Q: The target is a plasmid stabilization protein from Micrococcales: MRFTQREHPEARDELRAGALWYDDPATGQELLDATLHARRSIAAAPDAWPPFGIEDRPPVVRKKRVRGFPYLVIYYVMAGEIVIVAYAHEKRLPGYWAQRVEKLT

The starting antibody Fv, numbered sequentially along each chain, is: VH: EVQLQESGPSLVKPSQTLSLTCSVTGDSITSNFWSWIRKFPGNKLEYMGYISFHGDTIYHPSLKSRISITRDTSKNQHYLQLSSVTTEDTATYYCANGQLKYWGEGTLVTVSA VL: DIVLTQSPATLSVTPGDSVSLSCRASQSVKRVLHWYQQKSHESPRLLIKYASKLESGIPSRFSGSGSGTDFTLSINSVETEDFGMYFCQQSLEGPPTFGGGTKLEIK

A model of the two together, with the target as the first chain:
């Protein structure tokens, strides 16, 4: 079963910055393609990828590495929807995206 | 044409904070990635870190506890602060864009008692 | 961190010789590997970006090749203004890292 996906605006900004860092159209496109591939892999198996959450409560935050690049797709699943909260550079402080995660009420 | 110019002290005492300014002309500071590089005696280069156009920073792991790269968009400047310096921090310091196409002239900073 | 190992450390040549400088990465950097020249009392100058793309204003006697972990900078018929330091630098992974440099000097 396929899940719908949505993307936090700050995650979109992070991916754009990542593509611009590689001041080379071919390399920037490779990052975008690898990121799309990672998102498709998440959609195919949302629970298959490692947990990456700092907190011991739902939702479970997971990570999927963007192949060949130092980026992680940070996401969780809520109400049948995959929520992309970050395209996180591996060298950034883990959990800086925590405020983007919606809590269950 | 993008131009960068370093400014700051040429002599700093051990344990103090080294503070340098990079002034950018010919482009907006918010349109690029900005970085600091240093060259040690003996011709070794170190990429110290960069700041992205939306404010995120990446630092060399050996400097992470002592380095801060910041910017002031109203002055079109970016800054280096390196705390708790020792004589091993003596180097020529360069500011540049993140991809190292545009370089400042460099400034020698000596750390000496 | 990605370690870049340059060899040789020093290369002594006569003007007119053709030379190759090596850079080896500790893990793949794809093609995201750049070459810089630094002469005495000057800032580094970008020569080659993305392994093989000659930067504007750089003489065509400079060329680059390689991908993954093994990279080469070639200088065809070295001129007297070419003596100085040469550095490779990767920017695939953050933070970017430099190689230790190769000194090109007159024989």
């Amino acid at each position: 079963m396929r899940f719908t996906q949505r993307e936090h605006p700050e995650a979109r900004d992070e991916l754009r910055a990542g593509a611009l860092w590689y001041d080379d159209p071919a390399t920037g496109q490779e990052l975008l393609d690898a990121t799309l591939h990672a998102r498709r892999s998440i959609a195919a198996a949302p629970d298959a990828w490692p947990p990456f959450g700092i907190e011991d409560r739902p939702p479970v935050v997971r990570k999927k590495r963007v192949r060949g690049f130092p980026y992680l797709v940070i996401y969780y699943v809520m109400a049948g929807e995959i929520v992309i909260v970050a395209y996180a550079h591996e060298k950034r402080l883990p959990g800086y995206w925590a405020q983007r995660v919606e809590k269950l009420t | 044409e993008v131009q960068l110019q370093e400014s700051g002290p040429s002599l700093v005492k051990p344990s103090q904070t080294l503070s340098l300014t990079c002034s950018v002309t010919g482009d907006s500071i918010t349109s690029n990635f900005w970085s600091w590089i240093r060259k040690f005696p003996g011709n070794k280069l170190e990429y110290m870190g960069y700041i992205s156009f939306h404010g995120d920073t990446i630092y060399h792991p050996s400097l992470k506890s002592r380095i801060s790269i910041t910017r002031d968009t109203s002055k079109n400047q970016h800054y280096l602060q390196l705390s708790s310096v020792t004589t091993e921090d003596t180097a020529t310091y360069y500011c540049a864009n993140g991809q190292l196409k545009y370089w400042g002239e460099g400034t020698l900073v000596t750390v000496s008692a | 961190d990605i370690v870049l190992t340059q060899s040789p450390a020093t290369l002594s040549v006569t003007p007119g010789d053709s030379v190759s400088l090596s850079c080896r990465a500790s893990q793949s950097v794809k093609r995201v590997l750049h070459w810089y020249q630094q002469k005495s009392h000057e800032s580094p100058r970008l020569l080659i970006k993305y392994a093989s793309k000659l930067e504007s204003g750089i003489p065509s006697r400079f060329s680059g090749s390689g991908s993954g972990t093994d990279f080469t900078l070639s200088i065809n018929s070295v001129e007297t203004e070419d003596f100085g330091m040469y550095f490779c630098q990767q920017s695939l992974e953050g933070p970017p890292t430099f190689g230790g440099g190769t000194k090109l000097e007159i024989k």

A: All structures and binding effects here are computed and would need confirming by experiment.

Q: The first design combines heavy-chain Y50→S and F53→L in CDR-H2 with light-chain L92→W in CDR-L3. The old residues touch target W21, A17/L20 and Y22/F69, respectively. What happens?

A: It is predicted to bind far worse, with no reliable placement on the target. Serine may leave W21 uncovered, or tryptophan may crowd Y22.

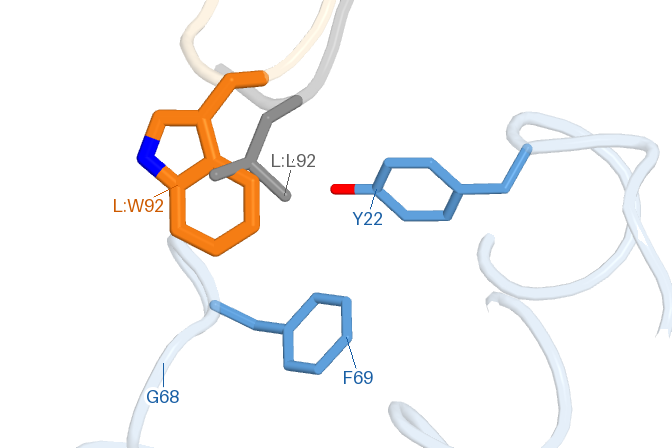
Light-chain L92→W near target Y22, G68 and F69, with the old side chain gray, the new orange and the target blue. Each close-up shows one of several predicted models, with close polar atoms joined by dashes; the text follows the consensus of the predictions, so the two can differ.

Q: What about heavy-chain I58→Q in CDR-H2 with light-chain Y50→R in CDR-L2? The isoleucine rests against target H89 and K91, the tyrosine against D23, D24 and T27.

A: Computed binding goes down sharply, and the pose is uncertain. Arginine might seem suited to the aspartates, but charge may not make up for lost ring and hydrophobic contacts.

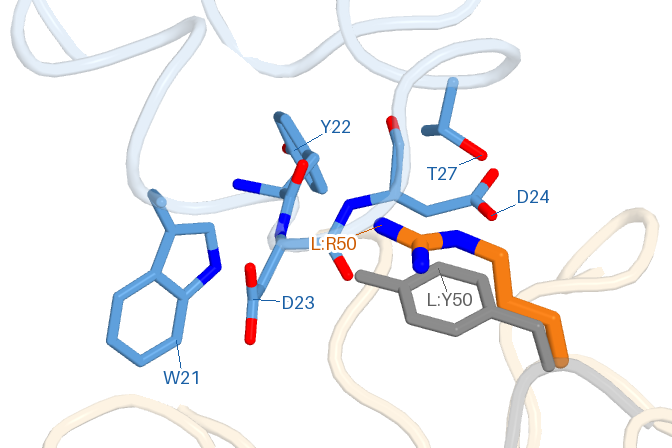
Light-chain Y50→R, overlaid on the baseline pose, near target D23, D24 and T27.

Q: Next come heavy-chain D56→E (CDR-H2) and light-chain K30→R (CDR-L1) and L92→F. D56 forms a salt bridge with target R92, K30 touches G68 and F69, and L92 meets Y22 and F69.

A: These are expected to hurt. E56 keeps the bridge but approaches target E14, a possible repulsion, and light-chain Y50 loses T27. Those costs may outweigh the gains: R30 pairs with target E30 and hydrogen-bonds to G68's backbone, while F92 reaches P70.

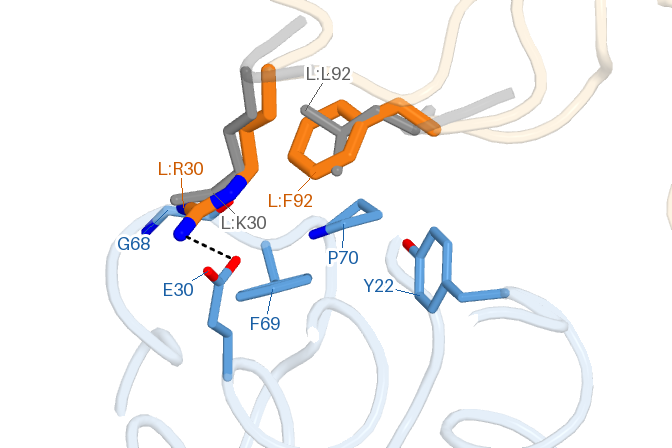
Light-chain L92→F and K30→R near target Y22, E30, G68, F69 and P70.

Q: And light-chain K49→G with Y50→H? Framework residue K49 has no steady target contact, while Y50 lies against D23, D24 and T27.

A: The modelled interface improves, making this the baseline. H50 stays against D24 and hydrogen-bonds to the backbone of target Y22, so a smaller, polar ring may suit this spot. G49 makes no steady contact, though it could help indirectly.

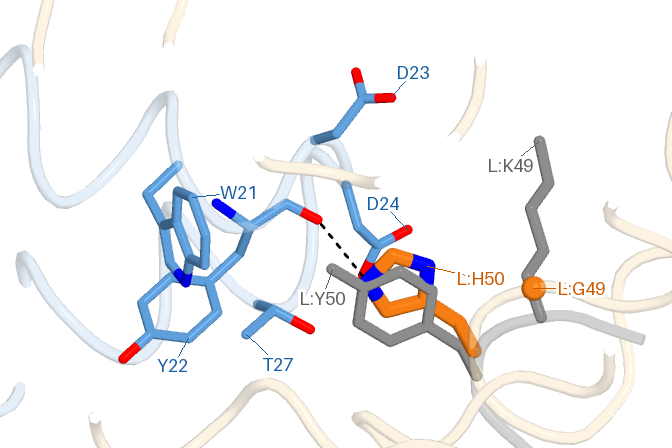
Light-chain Y50→H and K49→G near target Y22, D23, D24 and T27.

Q: How do heavy-chain G98→Y in CDR-H3 and light-chain S91→N in CDR-L3 fare? G98 grazes target W21, while S91 lies against it and hydrogen-bonds to it through its own backbone.

A: The pair is predicted to impair binding severely, leaving no dependable pose. Both replacements add bulk beside W21, where room is probably scarce.

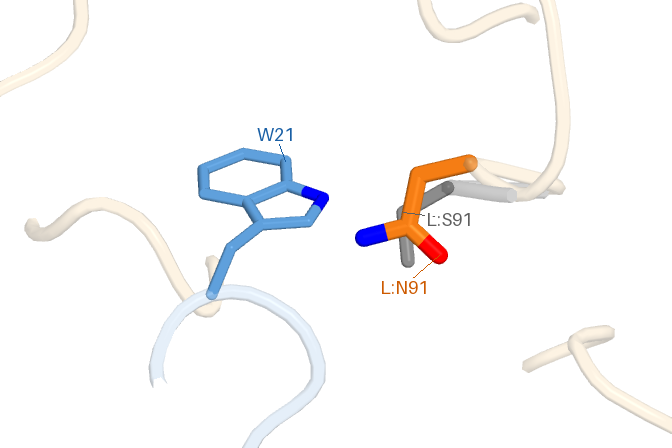
Light-chain S91→N, overlaid on the baseline pose, beside target W21.

Q: Consider light-chain H50→W and L92→I. Both old residues hydrogen-bond to target Y22, L92 through its backbone; H50 also touches D24, and L92 touches F69.

A: Computed binding drops steeply, with no trustworthy arrangement. Tryptophan may be too large, or isoleucine's branch near the backbone may disturb the bond to Y22.

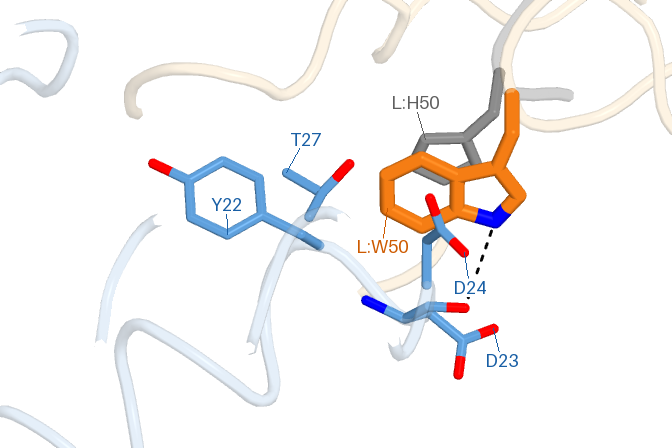
Light-chain H50→W near target Y22, D23, D24 and T27.

Q: What if heavy-chain Y50→W accompanies light-chain H50→Y? The tyrosine contacts target W21, and the histidine Y22 and D24.

A: The modelled interface deteriorates badly, and its geometry is unclear. The starting design accommodates light-chain Y50, so crowding of W21 by the tryptophan is the likelier cause, although the reversal also removes histidine's hydrogen bond.

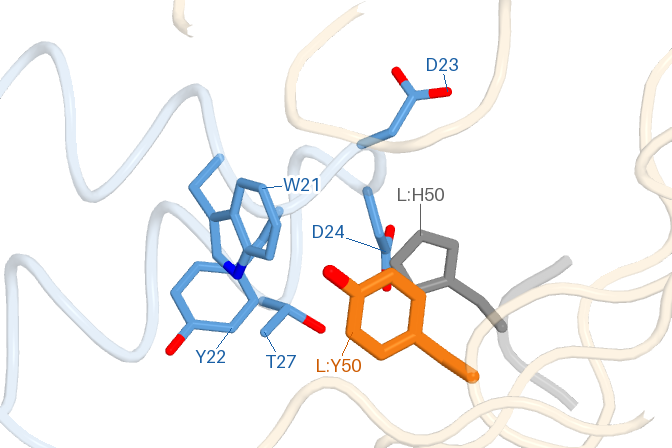
Light-chain H50→Y near target Y22, D23, D24 and T27.

Q: Take heavy-chain F53→L and D56→Y with light-chain G94→Q in CDR-L3. F53 touches target A17 and L20, D56 pairs with R92, and G94 brushes H89 and K91.

A: This design is predicted to bind better and becomes the baseline. Q94 lies against W21 and H89 and hydrogen-bonds to H89, plausibly filling space glycine leaves empty. L53 keeps L20, and Y56 rests against R92. The salt bridge goes, as does heavy-chain Q99's bond to W21's backbone, so neither appears essential.

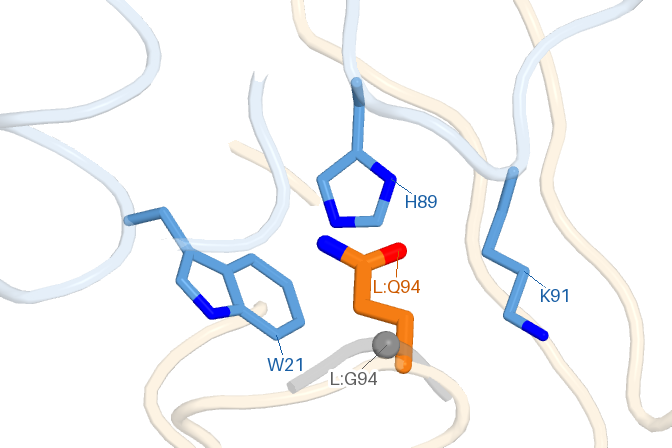
Light-chain G94→Q near target W21, H89 and K91.

Q: What follows from heavy-chain F33→S in CDR-H1 plus Y56→V? F33 covers target A17, L20 and W21, and Y56 contacts R92.

A: Both together are expected to hurt greatly, and no convincing pose emerges. Serine probably cannot cover that hydrophobic helix face, and valine may fall short of R92.

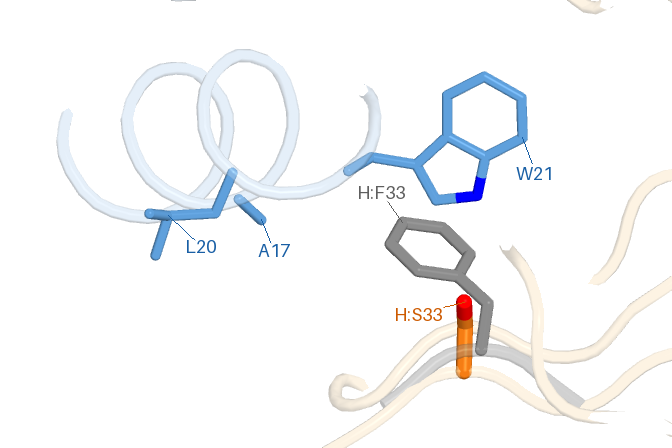
Heavy-chain F33→S near target A17, L20 and W21.

Q: How about light-chain K30→N and Q94→S? In the baseline, K30 pairs with target E30 and touches G68 and F69; Q94 touches W21 and hydrogen-bonds to H89.

A: Computed binding goes up, and the baseline takes both replacements. S94 keeps the bond to H89 and adds one from its backbone to K91, perhaps because a shorter side chain lets the loop settle closer. N30 only skims G68, so its contacts do not explain the gain.

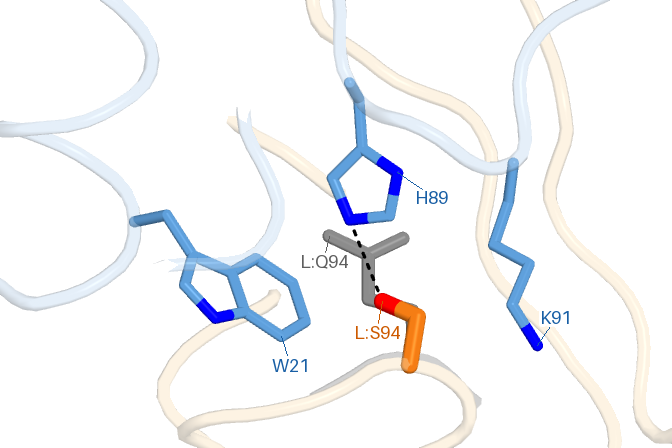
Light-chain Q94→S near target W21, H89 and K91.

Q: Now heavy-chain F33→N and I58→A, where F33 spans target A17, L20 and W21 and I58 touches K91?

A: Predicted binding is much worse, and the complex cannot be placed with confidence. Both replacements remove hydrophobic surface, which probably matters, though their separate costs are unknown.

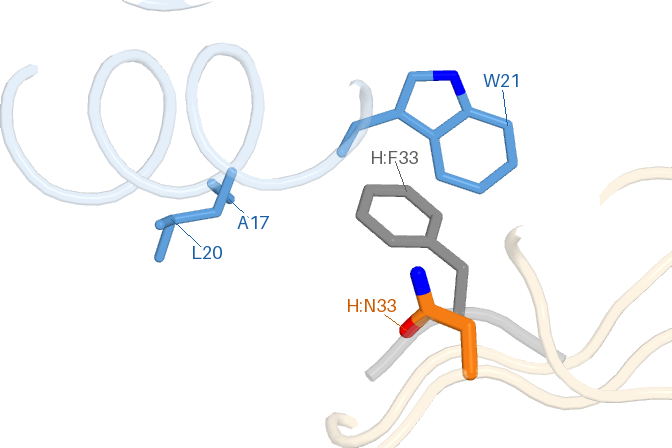
Heavy-chain F33→N near target A17, L20 and W21.

Q: Another design has heavy-chain S31→R (CDR-H1) with light-chain H50→N and P96→F (CDR-L3). S31 grazes target L20, H50 meets Y22 and D24, and P96 lies against W21.

A: The modelled interface deteriorates markedly, without a reliable pose. Phenylalanine could crowd W21 and reshape the loop, though the added charge or lost histidine ring might also contribute.

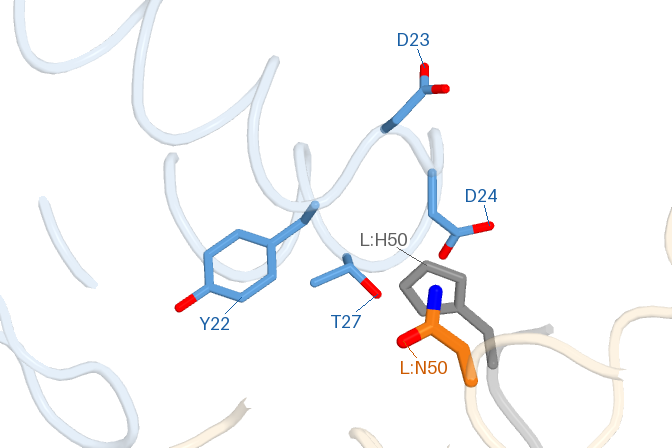
Light-chain H50→N, overlaid on the baseline pose, near target Y22, D23 and D24.

Q: What do heavy-chain L53→F and I58→G do? L53 now touches target A17 and L20, and I58 touches K91.

A: They are predicted to impair binding greatly. F53 contacts the same residues as leucine, but G58 has no steady contact, and light-chain S94 loses its bond to H89. This suggests that isoleucine supports the neighboring contacts.

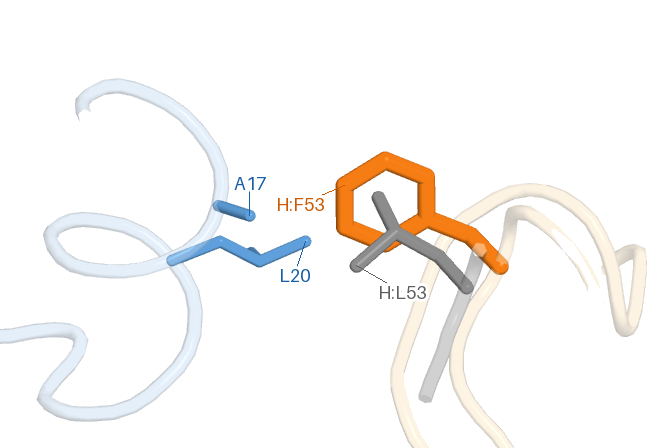
Heavy-chain L53→F near target A17 and L20.

Q: And heavy-chain Y50→H with light-chain R31→L (CDR-L1) and S91→T? Y50 and S91 both contact target W21, while R31 forms a salt bridge with E30.

A: Computed binding goes far down, and the pose is doubtful. Leucine cannot keep the bridge, and the other replacements may spoil the fit around W21.

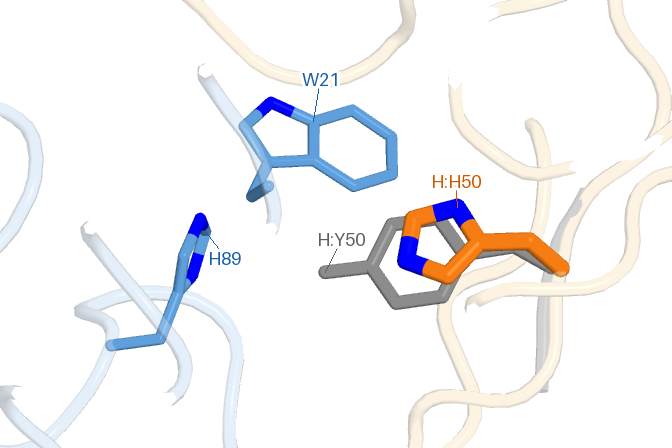
Heavy-chain Y50→H, overlaid on the baseline pose, near target W21 and H89.

Q: What of heavy-chain L53→R with light-chain R31→W and S94→T? The old residues engage target A17/L20, E30 and H89/K91, respectively.

A: This is expected to hurt badly, with no dependable placement. Charge beside a hydrophobic patch, the lost salt bridge and threonine's extra methyl are all possible causes.

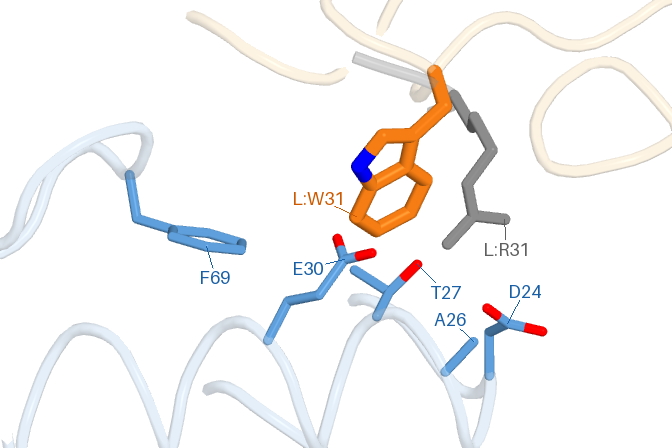
Light-chain R31→W, overlaid on the baseline pose, near target T27, E30 and F69.

Q: Which design is best overall?

A: The baseline carrying heavy-chain F53→L and D56→Y and light-chain K30→N, K49→G, Y50→H and G94→S. It has a confidently modelled interface and is predicted to bind far better than the start.

Its sequence is: VH: EVQLQESGPSLVKPSQTLSLTCSVTGDSITSNFWSWIRKFPGNKLEYMGYISLHGYTIYHPSLKSRISITRDTSKNQHYLQLSSVTTEDTATYYCANGQLKYWGEGTLVTVSA VL: DIVLTQSPATLSVTPGDSVSLSCRASQSVNRVLHWYQQKSHESPRLLIGHASKLESGIPSRFSGSGSGTDFTLSINSVETEDFGMYFCQQSLESPPTFGGGTKLEIK

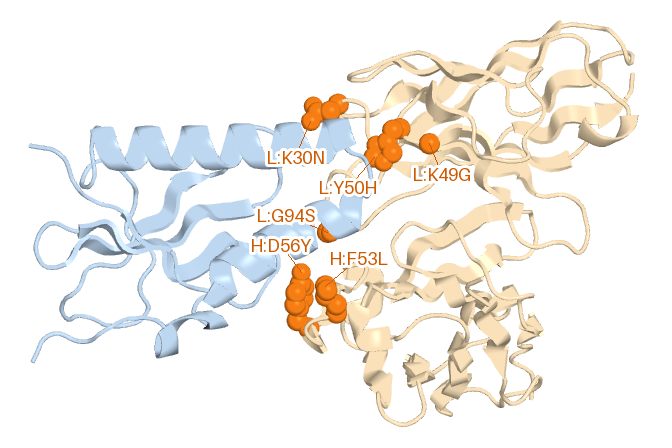
The final complex, with the target pale blue, the binder pale orange and the changed side chains as orange spheres.

Q: What does this target want from a binder?

A: The predictions favor a close fit around target W21, supplied by aromatic heavy-chain F33 and Y50 and compact light-chain S91 and P96. Hydrophobic heavy-chain F33 and L53 cover A17 and L20, while I58 and Y56 lie against K91 and R92.

On the light chain, they favor hydrogen bonds to target Y22 from H50 and the backbone of L92, and a small polar residue at 94 for H89 and K91. Positive R31 and K53 pair with target E30 and D24, although K53 is never varied.

They disfavor extra bulk around W21, small or polar residues at heavy-chain 33 and 58, and losing light-chain R31. More salt bridges do not guarantee better predicted binding. Since every design combines replacements, each position's preference remains an inference.